# Minibinder substitutions against Blautia inorganic diphosphatase

The target is inorganic diphosphatase from Blautia.

Target sequence: MNIWHNVSEEKVTPGHFPVYIEISKGSNKRYEFDKDTGCLALVQILYSAACYPVNVGIIPRTMDADGVPVEVWVVCQEILDINTIVECSPVGIIKTQENGKIQKKVIALPIIDSNASLGMVERTEALKGVYEEIKYFFNIFNGPEEEGTWSGGALNGLDAFTFLEESIARYKKKYGKAVLKEP

Starting binder and first reference: MLEEILKELKEILENAEFTEKDLIKLKEKEKKNGVDPKDVKIAENRLLAVFAQVYMLAEKVEEAAQ

Predicted complex (target, then binder):
């Protein structure tokens, strides 16, 4: 089973999508989905005191300009277990630069949220604060780290929606006719 | 400086208009079938992003005023 392809097409939309969690908030371990084995593979242990400020995963049935699933930074107070699915909606976009190439990543919030008691002002401040933590995380990476450096971003849901429309279409163009029934 | 602030304000207005379209859809669903709690949460998440953009612009304006 390959989680990149084995999600129902109708569940993945630009405004609402499952995220397969690769990295838990607070982890110093970077995992990536290995399409050949269907497992998460440890690809890096972060140097120094750097830890992921949020949960990170991928959206099934999406493809970015580099031919890989769209990466999502999932903002919530909870530490989410790796190898799980969380339903999210997009709130923003991150641009990073690695070796002269711009990569786009999505910022998203879970649909299921245990913070119903917080007011809108407090939730807004928290989202802004976490966005700044993400920006800082990318600014302390140098050289050989695969995450790249901060090149821009915005808490702009329309920008994220548009990017996801493109990424879903790109996936469908490559795999839509060749979605075979795997034995 | 002022040009960048105007550009960011335009982006916020576009995102807010995008969010408004979602709320209009929810209001139409409420009249017919009732509202799915997931759709409410999606709209709420979009509102949070718009509000955060406004807060970030306010900070930029404050920095420019120094």

All structures and binding outcomes here are computed predictions, not measurements.

## Met44, Leu52 and Lys59

Putting methionine in place of Glu44, leucine in place of Ala52 and lysine in place of Glu59, all in the binder's second helix, is expected to lower affinity sharply. No reliable pose emerges. The glutamates form salt bridges to target Arg123 and Lys128 in the reference, and neither replacement can do so. Leucine may also crowd the spot where alanine grazes target Thr124, Leu127 and Leu155.

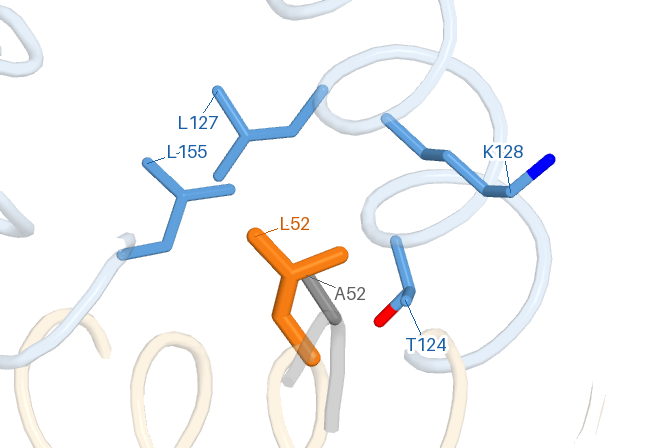
Leucine in place of binder Ala52, with the old side chain gray, the new one orange and target Thr124, Leu127, Lys128 and Leu155 blue. Throughout, dashed lines are the polar contacts of just the one model drawn; some don't hold up in repeat predictions, and the text doesn't count them.

## His42, Leu45 and His52

The model suggests that histidine in place of Ile42, leucine in place of Asn45 and histidine in place of Ala52 leave affinity far lower. On the second helix, His42 gains hydrogen bonds to target Glu87 and Ser89, and His52 presses against target Thr124 and Leu155. Leu45, however, cannot keep asparagine's hydrogen bond to Ser89. That loss or the added bulk could be responsible.

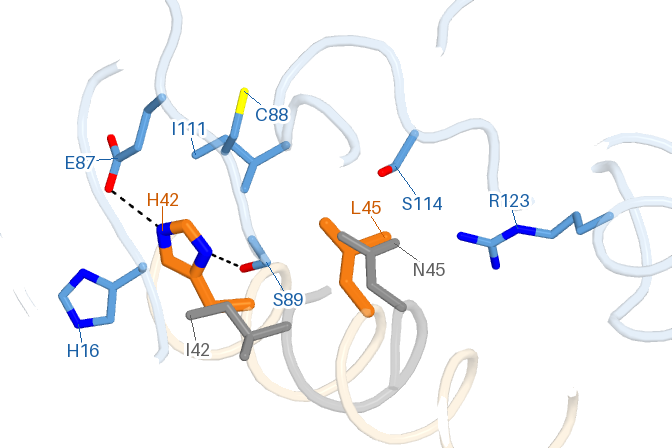
Histidine and leucine in place of binder Ile42 and Asn45, with target His16, Glu87, Ser89 and Ile111.

## Gln59

The mutant with glutamine in place of Glu59 looks, in prediction, like neither a better nor a worse binder than the reference. Near the end of the second helix, a hydrogen bond replaces the salt bridge to target Lys128. The negative charge therefore seems dispensable.

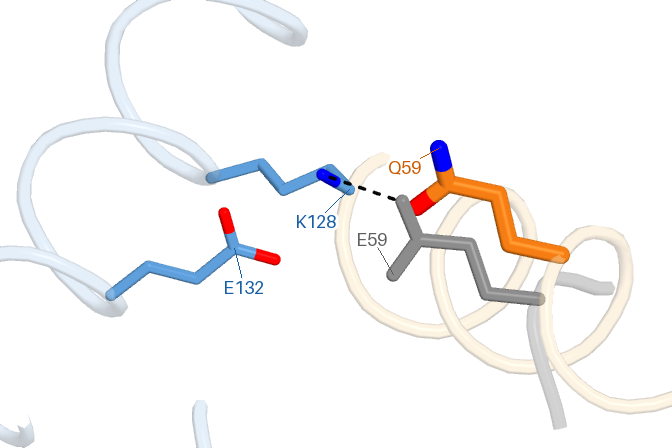
Glutamine in place of binder Glu59, with target Lys128 and Glu132.

## Arg38, Thr41 and Arg59

With arginine in place of Lys38, threonine in place of Lys41 and arginine in place of Glu59, predicted binding falls. Early in the second helix, Arg38 preserves the salt bridge to target Glu87, while Thr41 keeps touching target Ile111 but loses the bridge to Asp113. Arg59 brings a positive charge close to target Lys128. Repulsion is a plausible cause, though it is not tested alone.

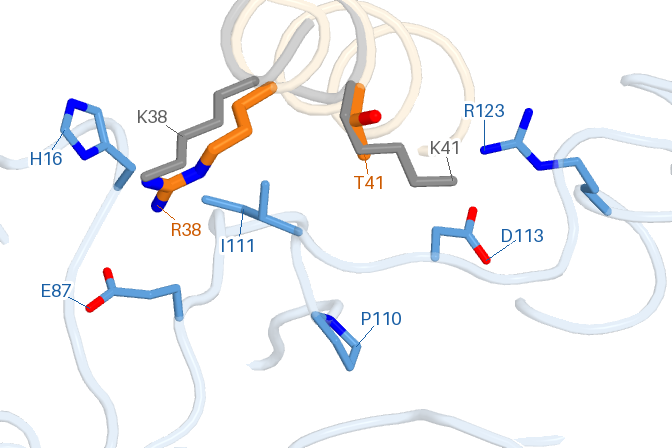
Arginine and threonine in place of binder Lys38 and Lys41, with target Glu87, Ile111, Asp113 and Arg123.

## Lys46, His53 and Met59

In a word, the prediction for lysine in place of Arg46, histidine in place of Gln53 and methionine in place of Glu59 is neutral. Binder Arg46 only brushes the target, so it has little to lose. His53 gives up glutamine's packing on target Leu155 and Asn156, and Met59 rests against target Lys128. Again, an uncharged residue at 59 appears acceptable.

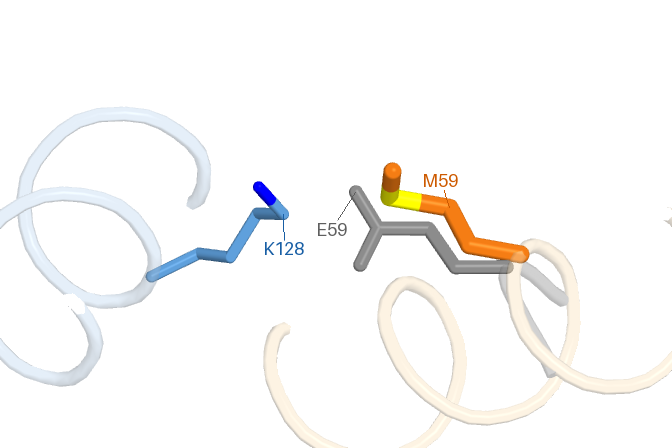
Methionine in place of binder Glu59, with target Lys128.

## Leu55

Leucine in place of Tyr55 in the binder's second helix is expected to raise affinity. Tyrosine lies against target Thr124 and Glu125, whereas leucine lies against Glu125 and Lys128, and binder Ala49 now reaches target Leu155. The smaller side chain may let the helix settle more snugly. This mutant becomes the reference.

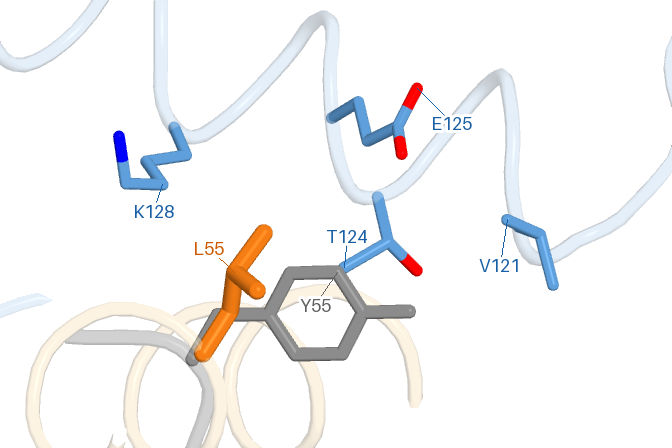
Leucine in place of binder Tyr55, with target Thr124, Glu125 and Lys128.

## Phe46, Ile48 and Gly49

The model suggests that phenylalanine in place of Arg46, isoleucine in place of Leu48 and glycine in place of Ala49 leave affinity about where it was. Midway along the second helix, Phe46 picks up target Pro90 and Gly157, and Ile48 trades target Thr124 for Leu109 and Leu127. Gly49 loses alanine's packing on target Val91 and Leu155. Gains and losses may cancel, and the reference stays.

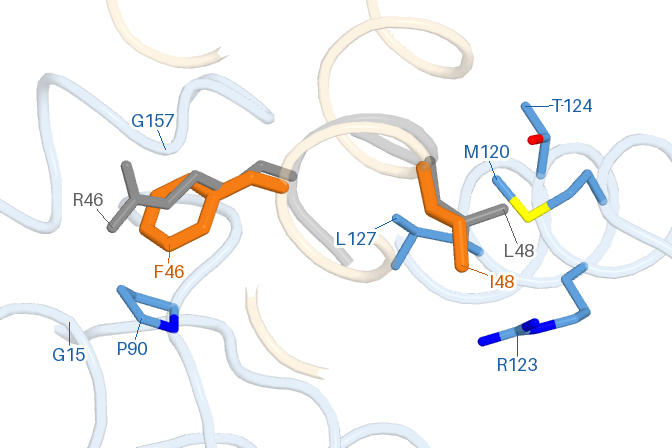
Phenylalanine and isoleucine in place of binder Arg46 and Leu48, with target Pro90, Met120, Leu127 and Gly157.

## Gly48, Met51 and Ser56

The mutant with glycine in place of Leu48, methionine in place of Phe51 and serine in place of Met56 is predicted to be a much worse binder than the reference. Met51 keeps phenylalanine's partners, target Met120 and Thr124. Gly48 and Ser56, though, hardly reach the target surface from Met120 to Tyr131 that their predecessors cover. Lost hydrophobic packing is the likely cost, and glycine may also loosen the second helix.

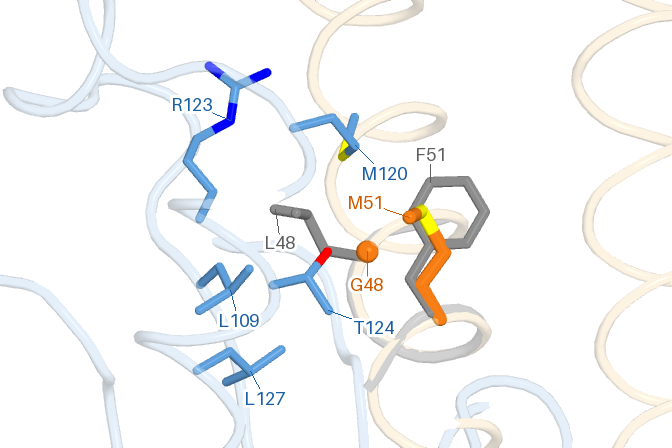
Glycine and methionine in place of binder Leu48 and Phe51, with target Met120, Arg123, Thr124 and Leu127.

## Ser15, Tyr49 and Ser53

With serine in place of Asn15, tyrosine in place of Ala49 and serine in place of Gln53, predicted binding falls steeply. The model cannot place this binder with confidence. In the reference, Asn15 on the first helix hydrogen bonds to the backbone of target Gly157 and Leu158, while Ala49 and Gln53 touch target Leu155. The serines may be too short, or tyrosine too large for alanine's space beside target Val91.

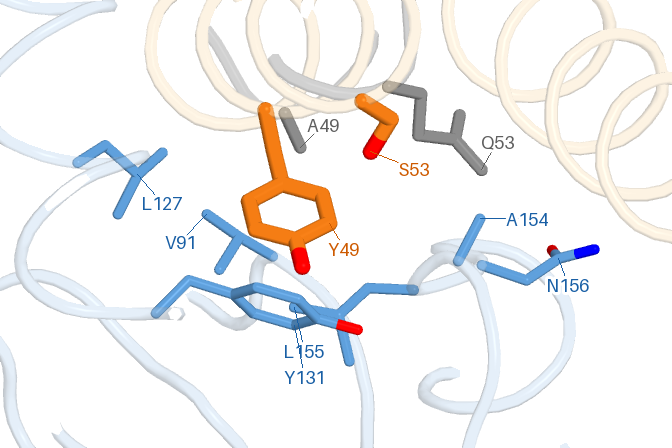
Tyrosine and serine in place of binder Ala49 and Gln53, with target Val91, Leu155 and Asn156.

## Tyr15, Asn38 and Tyr48

The predicted verdict on tyrosine in place of Asn15, asparagine in place of Lys38 and tyrosine in place of Leu48 is much worse. Tyr15 still touches target Gly157 and Leu158 but loses the backbone hydrogen bonds, and Asn38 loses the salt bridge to target Glu87. Tyr48 gains a hydrogen bond to target Arg123, which apparently cannot offset those losses or its own bulk.

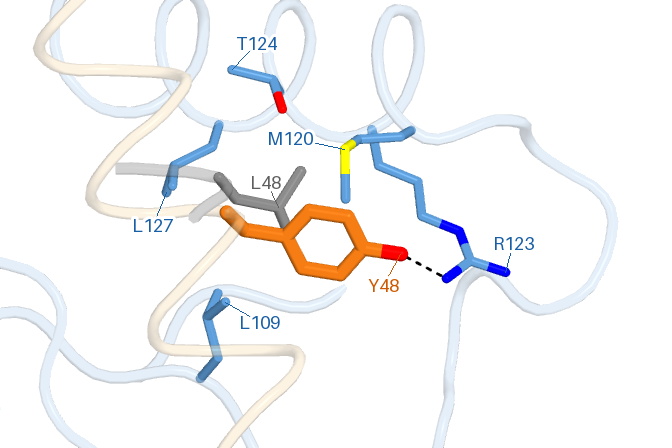
Tyrosine in place of binder Leu48, with target Leu109, Met120 and Arg123.

## Arg15

Arginine in place of Asn15 in the binder's first helix is expected to lower affinity greatly. It hydrogen bonds to target Asn156 but gives up the bonds to the backbone of Gly157 and Leu158. Binder Glu59 also stops packing on target Lys128. In this reference, asparagine's short amide seems to hold the target loop better.

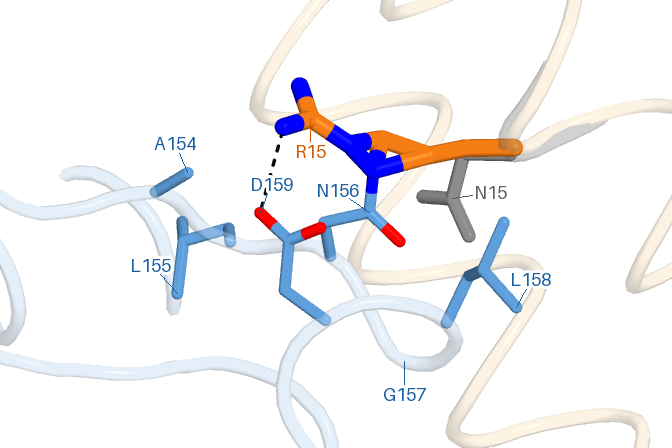
Arginine in place of binder Asn15, with target Asn156, Gly157 and Leu158.

## Ile41, Ile48 and Ile56

The model suggests that isoleucine in place of each of Lys41, Leu48 and Met56 leaves affinity higher. Ile41 packs on target Ile111 and Asp113, shedding both the salt bridge to Asp113 and a like charge near target Arg123. Ile48 shifts from target Thr124 to Leu127, and Ile56 keeps target Lys128 and Tyr131. Less repulsion and a closer hydrophobic fit could each contribute. All three carry forward into the new reference.

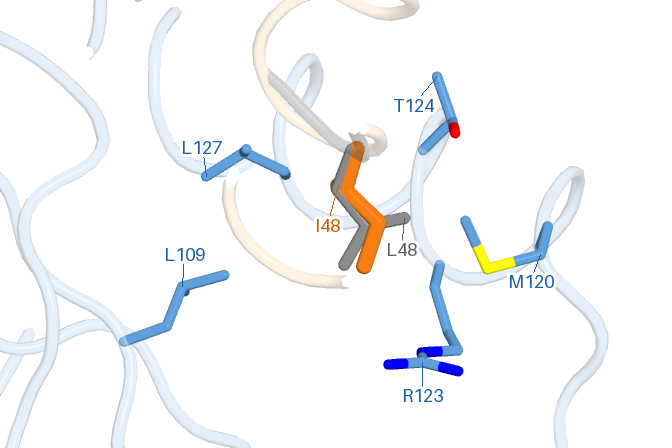
Isoleucine in place of binder Leu48, with target Met120, Arg123, Thr124 and Leu127.

## Phe45, Met46 and Lys59

The mutant with phenylalanine in place of Asn45, methionine in place of Arg46 and lysine in place of Glu59 looks, in prediction, like a far worse binder. It has no dependable pose. Phenylalanine cannot reproduce asparagine's hydrogen bonds to target Ser89 and the backbone of Pro110, and Lys59 would face target Lys128. Either seems likelier to matter than replacing the lightly engaged binder Arg46.

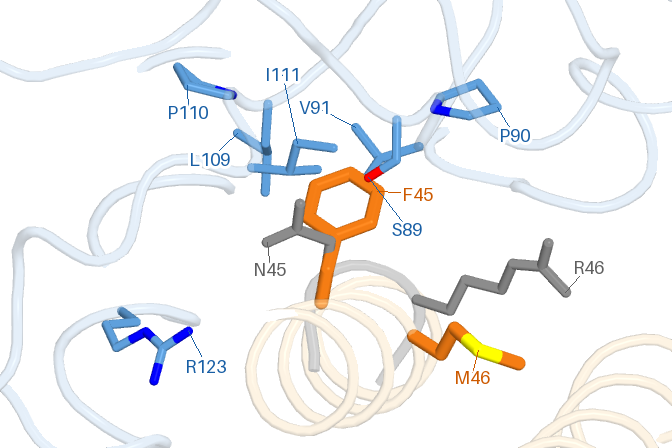
Phenylalanine and methionine in place of binder Asn45 and Arg46, laid onto the reference pose, with target Ser89, Leu109 and Pro110.

## Lys6, Met12 and Arg15

With lysine in place of Leu6, methionine in place of Ile12 and arginine in place of Asn15, all on the first helix, predicted binding rises. Lys6 makes no lasting target contact, and Met12 only grazes target Asn156. Arg15 hydrogen bonds to Asn156 and now also packs on target Leu158. Binder Phe18 leaves the interface, while Ala52 gains target Leu127 and Lys128, and Gln53 gains target Ala154.

Arg15 alone fares badly in an earlier reference, so its effect seems to depend on the surrounding sequence. The binder may sit differently, but the contacts do not show which substitution is responsible. This mutant becomes the reference.

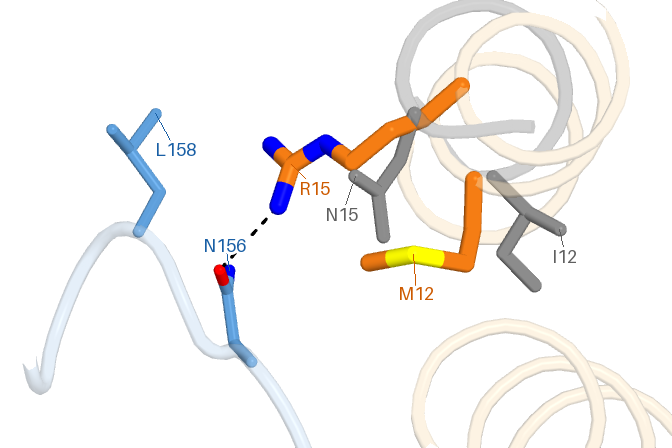
Methionine and arginine in place of binder Ile12 and Asn15, with the old binder laid onto the new pose beside target Asn156 and Leu158.

## Leu53

For leucine in place of Gln53, the prediction comes out much worse. From the second helix, glutamine packs on target Ala154 and Leu155 and hydrogen bonds to the Leu155 backbone. Leucine cannot form that bond and scarcely touches the loop, and binder Arg15 loses its contacts too. Since histidine is tolerated in an earlier combination, this site may favor a larger polar side chain, or depend on the pose.

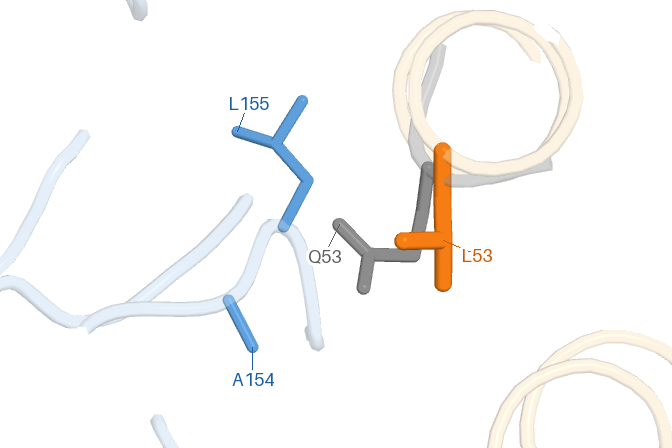
Leucine in place of binder Gln53, with target Ala154 and Leu155.

## Met15, Leu48 and Arg52

Putting methionine in place of Arg15, leucine in place of Ile48 and arginine in place of Ala52 is expected to lower affinity severely. No trustworthy pose results. Leucine serves at binder position 48 in earlier references, so suspicion falls on the others. Methionine cannot keep the hydrogen bond to target Asn156, and arginine brings bulk and charge where alanine fits against target Leu127 and Lys128.

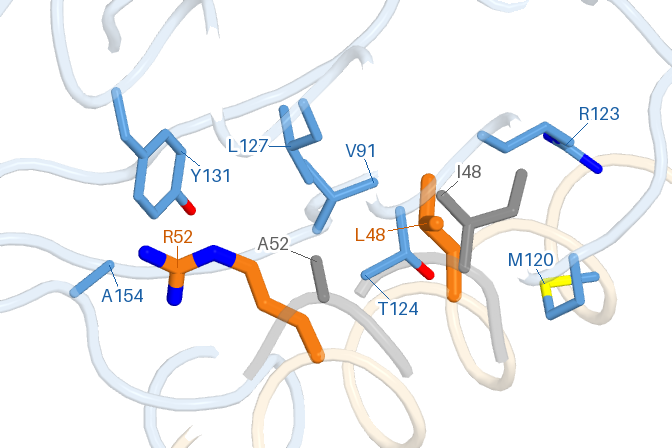
Leucine and arginine in place of binder Ile48 and Ala52, with target Met120, Arg123, Leu127 and Tyr131.

## The resulting binder

The best design carries Lys6, Met12, Arg15, Ile41, Ile48, Leu55 and Ile56. It is predicted to bind far better than the start, with a confidently modelled interface.

Final sequence: MLEEIKKELKEMLERAEFTEKDLIKLKEKEKKNGVDPKDVIIAENRLIAVFAQVLILAEKVEEAAQ

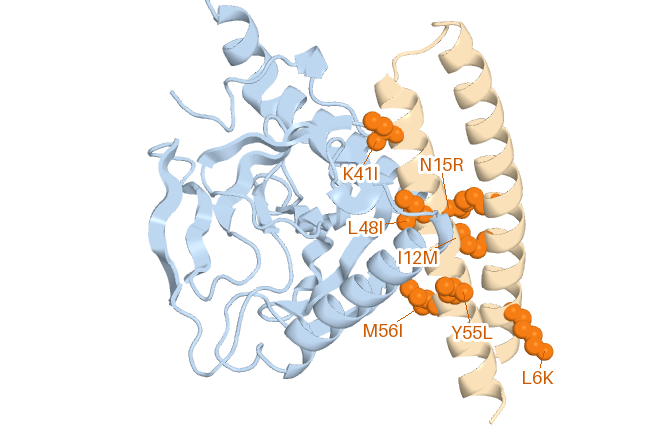
The whole final complex, with the target pale blue, the binder pale orange and side chains that differ from the start as orange spheres.

## What the target wants

The predictions favor a hydrophobic face on the binder's second helix. Ile41 and Ile42 cover target Ile111, while Ile48, Phe51, Leu55 and Ile56 line the target surface from Met120 to Tyr131. Medium-sized aliphatic residues suit 48, 55 and 56. Alanine suits 49 and 52, where every mutant with a larger residue fares much worse, though always alongside other substitutions.

Around this core, the predictions favor polar partners: a positive residue at 38 for target Glu87, Glu44 for target Arg123, Asn45 for target Ser89 and Gln53 for the target Leu155 backbone. Position 15 does best hydrogen bonding to the target's Asn156 to Leu158 loop, through asparagine or arginine depending on context. Position 46 is tolerant, and 59 accepts acidic or neutral residues.

The changes to avoid appear to be positive charge at 59, very small residues at 48 and 56, and hydrophobic replacements for the hydrogen bonding side chains at 15, 45 and 53.